User: The target is a YceI family protein from Cytophagales.

Target sequence: MNKLLLCFSLFILLAGQGYGQDLYYAKNVETSFFSEARFENIDAVSTKGTSVINVATGEVAFKIPISSFVFKNGLMQEHFNENYMESDKFANATFAGKLMPGVSLLKEGTYNVIVTGKLSVHGITRDRTVAGVAEVKKGRILVTTSFEVPVQDHHIDIPNDKISNISQNILVKVKAQHEPKI

Starting minibinder: MKTVEEQLAEARGELNFLYIDELIDEERARETSSKKILSSLAKAAKKRAPAIVAVQRRISELEEERAAQQ

The predicted pose of the binder on its target:
């Protein structure tokens, strides 16, 4: 018992200069998705995602309003929200996960990272392992990642026929600049 | 059925979503002069503060339980 208190006191002293630096937040996270099609690709971008990283535990979370995705085609945007995603029922996509061990986000550098966690889209949660790049520089953490999501994993019905040939695997890209919250 | 490690992962994820919602609501409060919106955000913050404390305590209890299993 006394040894545990001594270890805790020493840890607090060593962490004192970094206190309040465990949490890094990204606002206005850029998220895009793309599905190739013969005549008109499905393509949208949002800048309304929010992300948090705990650099001490390696735990990460991300949340994005579905209605924040912007399409060039307003009718497609309407169908996306009403028919595909049902954004009035399932307002957000979320991810909660943990960095695989072996990378420290406390030291400047560029790292290949792997995150395992749970992706929730359209009310359906699936386990995902996502690879990305984390660049740590000047007290900021820039994370970029690219991964594919099959629409059937999340019960998303995108109409398809042989003429339109719409890809059922959605390419997702995320770019998030995290800063410490003080 | 769930292991302590699984419960820790869930609780830490819940905490991080509470932090995300706090950040979102703080930004919304800075961007509006609507008394109705500000009142709604204050009510949400009042509920969220004890929820954060409760989840933090749950995490501490789970960490203590995990240490006792070693």
């Amino acid at each position: 018992m006394n040894k545990l208190l001594l270890c805790f006191s020493l840890f607090i002293l060593l962490a004192g200069q970094g206190y309040g630096q465990d949490l890094y937040y990204a606002k206005n996270v850029e998220t895009s998705f793309f599905s190739e099609a013969r005549f008109e690709n499905i393509d949208a971008v949002s800048t309304k995602g929010t992300s948090v990283i705990n650099v001490a535990t390696g735990e990460v979370a991300f949340k994005i309003p579905i209605s924040s995705f912007v399409f060039k085609n307003g009718l497609m945007q309407e169908h996306f929200n009403e028919n595909y995603m049902e954004s009035d029922k399932f307002a957000n996509a979320t991810f909660a996960g943990k960095l695989m061990p072996g990378v420290s986000l406390l030291k400047e550098g560029t790292y290949n990272v792997i995150v395992t966690g749970k992706l929730s889209v359209h009310g359906i949660t699936r386990d995902r392992t996502v690879a990305g790049v984390a660049e740590v520089k000047k007290g900021r953490i820039l994370v970029t990642t690219s991964f594919e999501v099959p629409v059937q994993d999340h019960h998303i019905d995108i109409p398809n026929d042989k003429i339109s040939n719409i890809s059922q695997n959605i390419l997702v890209k995320v770019k998030a600049q995290h800063e410490p919250k003080i | 059925m769930k292991t302590v490690e699984e419960q820790l992962a869930e609780a830490r994820g819940e905490l991080n979503f509470l932090y995300i919602d706090e950040l979102i609501d703080e930004e919304r409060a800075r961007e509006t002069s609507s008394k109705k919106i500000l009142s709604s955000l204050a009510k949400a913050a009042k509920k969220r503060a004890p929820a954060i404390v409760a989840v933090q305590r749950r995490i501490s209890e789970l960490e203590e339980e995990r240490a006792a299993q070693q």

Expert: All structures and outcomes here are computed, not measured, with each effect drawn from a comparison of predicted interfaces.

User: In the first round, does binding get better or worse with R12K+N16I?

Expert: Much worse, most likely. Binder Lys12 keeps the salt bridge that Arg12 makes with target Glu59. Ile16 retains Asn16's contacts with target Val52 and Ala61 and adds Glu59 and Val60, while binder Tyr19 loses target Tyr25. These small changes don't explain so large a drop, and neither substitution can be blamed alone. The starting sequence remains the working design.

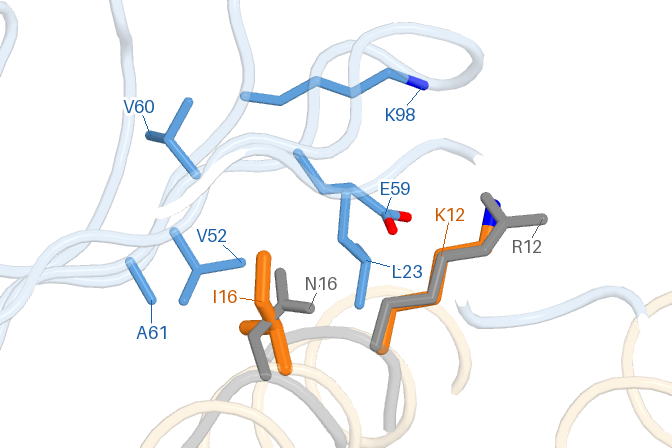
R12K+N16I near target Val52, Glu59 and Ala61, with old side chains gray, new ones orange and target residues blue. Here and below, any dashes link polar atoms that lie close in one sampled model; the text follows the consensus of the predictions, so the two can differ.

User: True or false: F17W would outperform the working design.

Expert: False, it is predicted to fall far short. Binder Phe17, in the first helix, rests against target strand residues Ala61, Thr94, Phe95 and Ala96. With tryptophan there, the binder cannot be placed reliably, perhaps because the larger ring system doesn't fit.

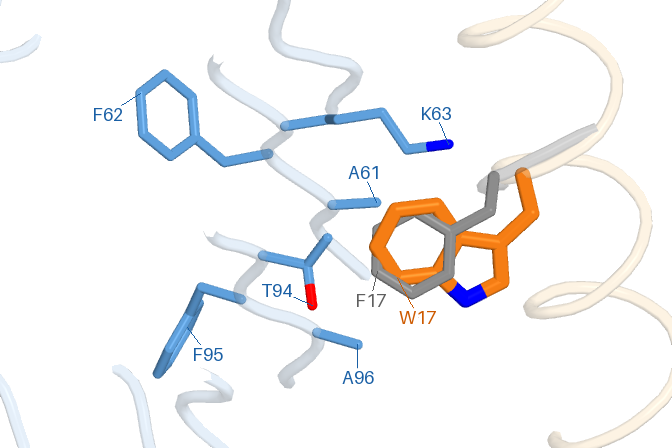
F17W beside target Ala61, Thr94, Phe95 and Ala96.

User: Does E26V help or hurt?

Expert: It hurts, by the prediction. Binder Glu26 forms a salt bridge with Lys181 in a target loop, whereas the short, uncharged valine finds no stable contact. The binder shifts and its Glu22 picks up Lys181, but its Arg12 loses the bridge to target Glu59.

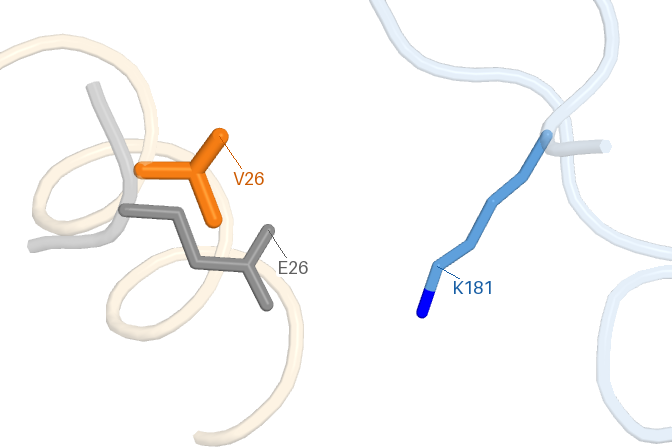
E26V and target Lys181.

User: Does Y19I improve affinity?

Expert: No, predicted affinity is about steady. Binder Tyr19 lies against target Leu23 and Tyr25, and isoleucine touches Leu14 and Leu23 instead. As the binder repositions, its own Leu23 gains target Thr50 and Lys181, while its Phe17 loses target Phe95. The trades may roughly cancel, and the working design keeps Tyr19.

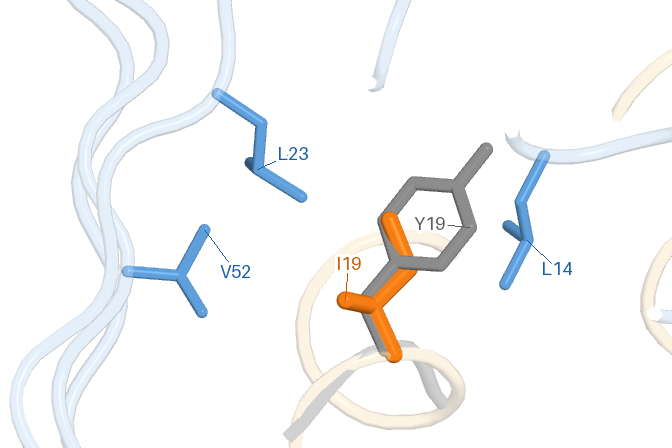
Y19I near target Leu14, Leu23 and Val52, with the old binder laid onto the new pose.

User: Does Y19H+D21P reduce the binder's hold on the target?

Expert: Yes, the modelled hold is greatly reduced. Binder Tyr19 normally meets target Leu23 and Tyr25, and binder Asp21 pairs with target Lys63, but this variant has no dependable bound arrangement. Proline removes a charge and tends to disrupt helices, which makes it a suspect, though histidine may also contribute.

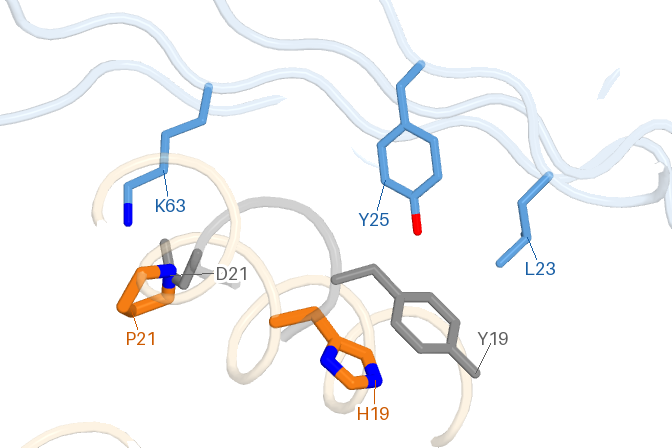
Y19H+D21P laid onto the earlier pose, near target Leu23, Tyr25 and Lys63.

User: Is binding better or worse with N16D+I24T?

Expert: Worse, most likely. Like Asn16, binder Asp16 touches target Val52 and Ala61, but it brings a negative charge close to target Glu59. Binder Thr24 only grazes target Thr50, which Ile24 sits against, and the pose moves. Repulsion, weaker packing or both could be responsible.

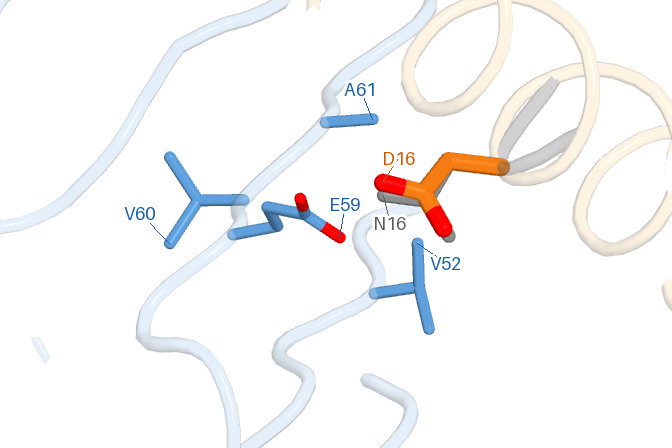
N16D near target Val52, Glu59 and Ala61, with the old binder laid onto the new pose.

User: True or false: I20Q+E26D would beat the working design.

Expert: False, it is expected to do far worse. Binder Ile20 nestles among target Thr50, Val52, Ala61, Phe62 and Lys63, and binder Glu26 reaches target Lys181. The variant's placement is uncertain. A polar glutamine may suit that largely nonpolar patch poorly, and aspartate has less reach than glutamate, but the effects can't be separated.

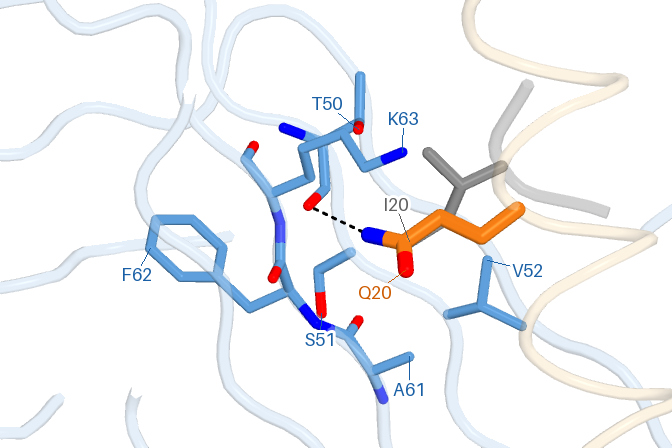
I20Q among target Thr50, Val52, Ala61, Phe62 and Lys63.

User: Would Y19K help or hurt?

Expert: It is predicted to hurt badly. Binder Lys19 touches the same target residues as Tyr19, Leu23 and Tyr25, so the contacts alone don't explain it. Since isoleucine is tolerated, this spot may want a hydrophobic side chain and disfavor a positive charge.

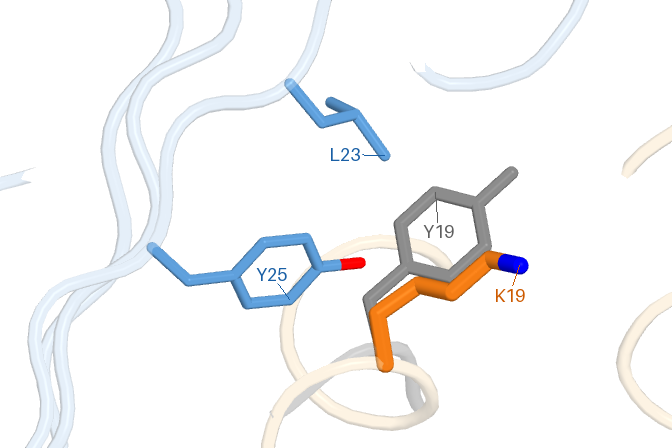
Y19K beside target Leu23 and Tyr25.

User: Does affinity improve with D21Q?

Expert: No, computed affinity drops sharply. Glutamine can form hydrogen bonds but cannot reproduce binder Asp21's salt bridge to target Lys63, and no convincing complex emerges. That suggests the negative charge matters.

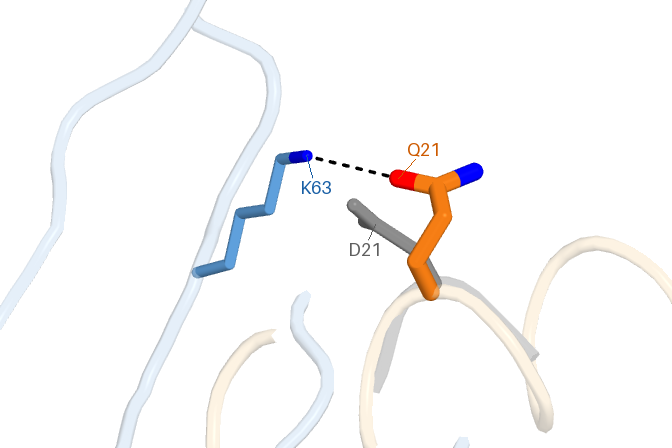
D21Q and target Lys63.

User: Does F17Y loosen the hold?

Expert: Yes, the predicted hold is weaker. Binder Tyr17 keeps Phe17's contacts with target Ala61, Thr94, Phe95 and Ala96, and even adds hydrogen bonds to the backbone of Phe95 and Ala96. The contacts don't account for the loss, though stripping water from the hydroxyl may cost more than those bonds return.

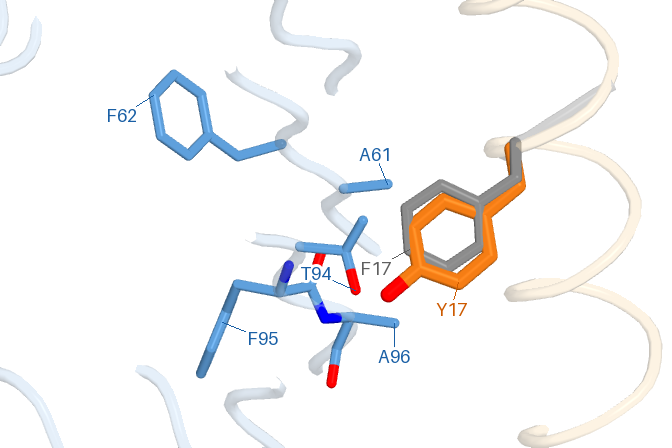
F17Y beside target Ala61, Thr94, Phe95 and Ala96.

User: Does binding get worse or better with D21M?

Expert: Far worse, most likely. Methionine offers no charge to replace binder Asp21's pairing with target Lys63, and the binder's position becomes unreliable. Polar and nonpolar replacements both fare poorly, which strengthens the inference that this salt bridge is an anchor.

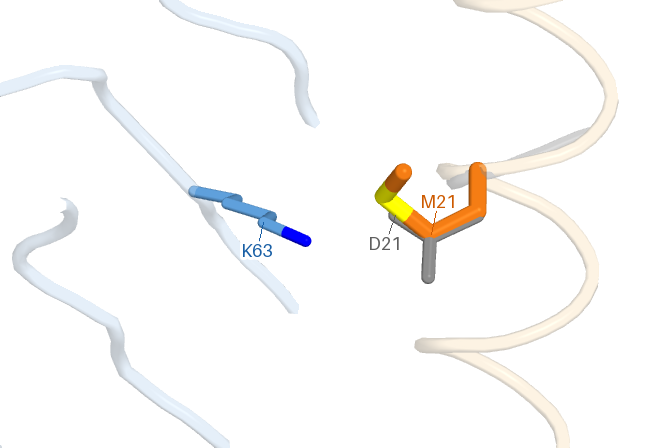
D21M laid onto the earlier pose, near target Lys63.

User: True or false: I20E would outperform the working design.

Expert: False, it is predicted to underperform by a wide margin. Glutamate replaces binder Ile20 in the patch around target Val52, Ala61 and Phe62, and no trustworthy pose results. Burying a charge there is probably costly, even with target Lys63 nearby.

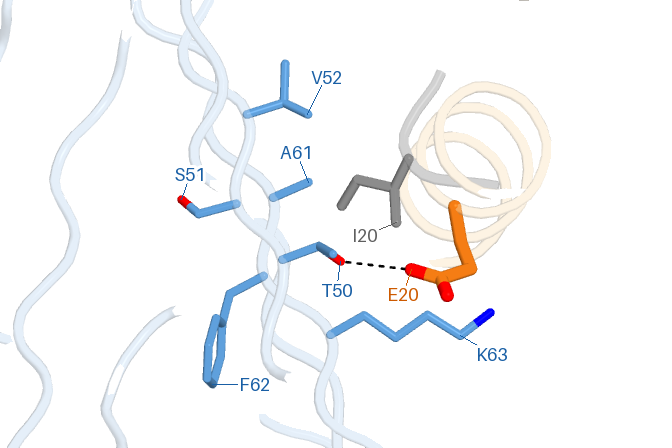
I20E among target Thr50, Val52, Ala61, Phe62 and Lys63.

User: Does L23R help or hurt?

Expert: Neither, as modelled. Binder Leu23 touches target Tyr25 and Lys27, while arginine keeps only Tyr25. Its long nonpolar stem may stand in adequately for leucine. The working design is still the starting sequence.

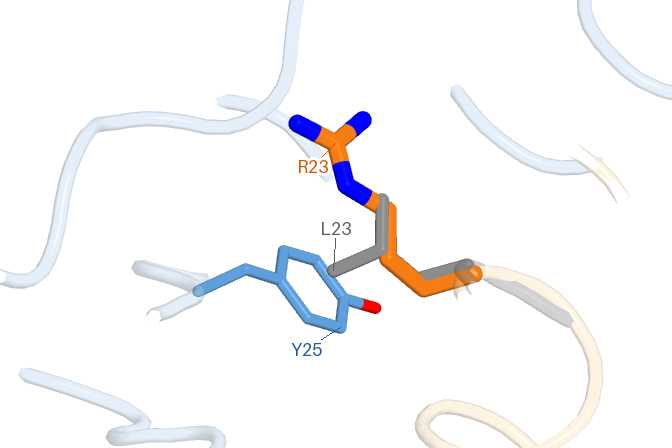
L23R beside target Tyr25, with the old binder laid onto the new pose.

User: Does R12Y raise affinity?

Expert: Yes, predicted affinity improves. Binder Arg12 bridges to target Glu59 but also sits near the like-charged target Lys98. Tyrosine gives up both interactions and lies against target Thr57 and Glu59. Ring packing and relief of that repulsion may outweigh the lost bridge, although binder Arg66 now approaches Lys98. R12Y joins the working design.

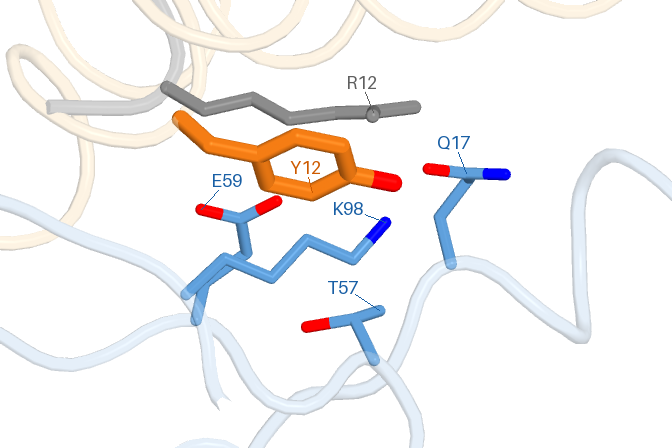
R12Y near target Thr57, Glu59 and Lys98.

User: With that in place, does N16Y+L23F reduce the hold?

Expert: No, the modelled hold becomes firmer. Binder Asn16 touches target Val52 and Ala61, whereas Tyr16 spreads across target Gln17, Leu23, Val52, Asn54 and Glu59, with hydrogen bonds to Asn54 and the Gly16 backbone. Binder Phe23 keeps leucine's contacts with target Tyr25 and Lys27 and adds Thr50.

The pose shifts, bringing binder Tyr12 against target Gly16 and Gln17, and binder Leu15 against Gln17. Binder Tyr19 loses target Tyr25, but binder Arg30 and Arg66 are no longer close to target Lys27 and Lys98. Broader packing and less repulsion plausibly explain the gain, which belongs to the pair. Both substitutions are carried forward.

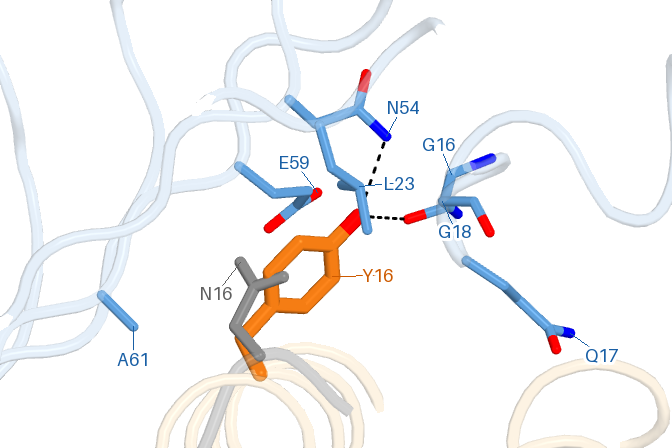
N16Y among target Gly16, Gln17, Leu23, Asn54 and Glu59.

User: Is binding better or worse with F17Q+I20L?

Expert: Worse, most likely. Binder Gln17 hydrogen-bonds to the backbone of target Phe62 and Phe95, but keeps only Thr94 of the ring's packing partners. Compared with Ile20, binder Leu20 gains target Tyr25 and Ser51 and loses Lys63. Binder Tyr12 and Leu15 also part from the target's Gly16–Gln17 stretch. Lost packing may be the cause, but neither substitution is isolated, and neither is kept.

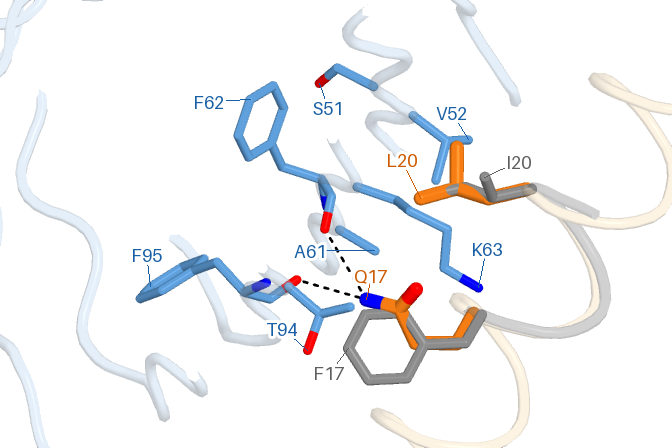
F17Q+I20L near target Val52, Ala61, Phe62, Thr94 and Phe95.

User: Which design is best overall?

Expert: The one carrying R12Y+N16Y+L23F, which is predicted to bind far better than the start and has a confidently modelled interface.

Its sequence: MKTVEEQLAEAYGELYFLYIDEFIDEERARETSSKKILSSLAKAAKKRAPAIVAVQRRISELEEERAAQQ

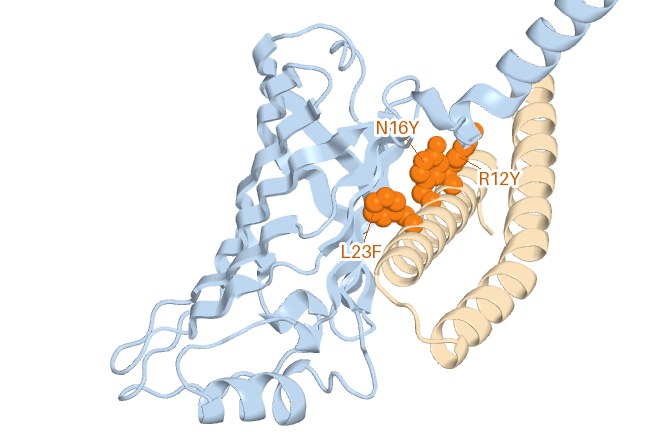
The final complex, with the target pale blue, the binder pale orange and the side chains that differ from the start as orange spheres.

User: What does this target want from a binder?

Expert: The predictions favor a helix that lays hydrophobic side chains across the target's strands. The core is binder Phe17 against target Ala61 and Thr94 to Ala96, and binder Ile20 in the patch around target Val52 and Phe62. Binder position 19 takes tyrosine or isoleucine beside target Leu23, and binder Ile24 covers target Thr50.

Aromatic rings extend that core: tyrosine at binder position 12, and Tyr16 with Phe23, which are supported only as a pair. In the best design, the tyrosines reach target Gly16 and Gln17, and Gln56, Ile59 and Ser60 of the binder's second helix also meet Gln17.

Acidic binder residues are favored opposite the target's lysines, above all Asp21 for Lys63, then Glu26 for Lys181. Binder Glu22 and Glu27 also pair with Lys181 and Lys27, though their importance is untested.

The predictions argue against larger or more polar residues at binder position 17, lysine at 19, a buried charge at 20, and losing the acid at 21 or 26. Extra hydrogen bonds alone are no assurance of better predicted binding.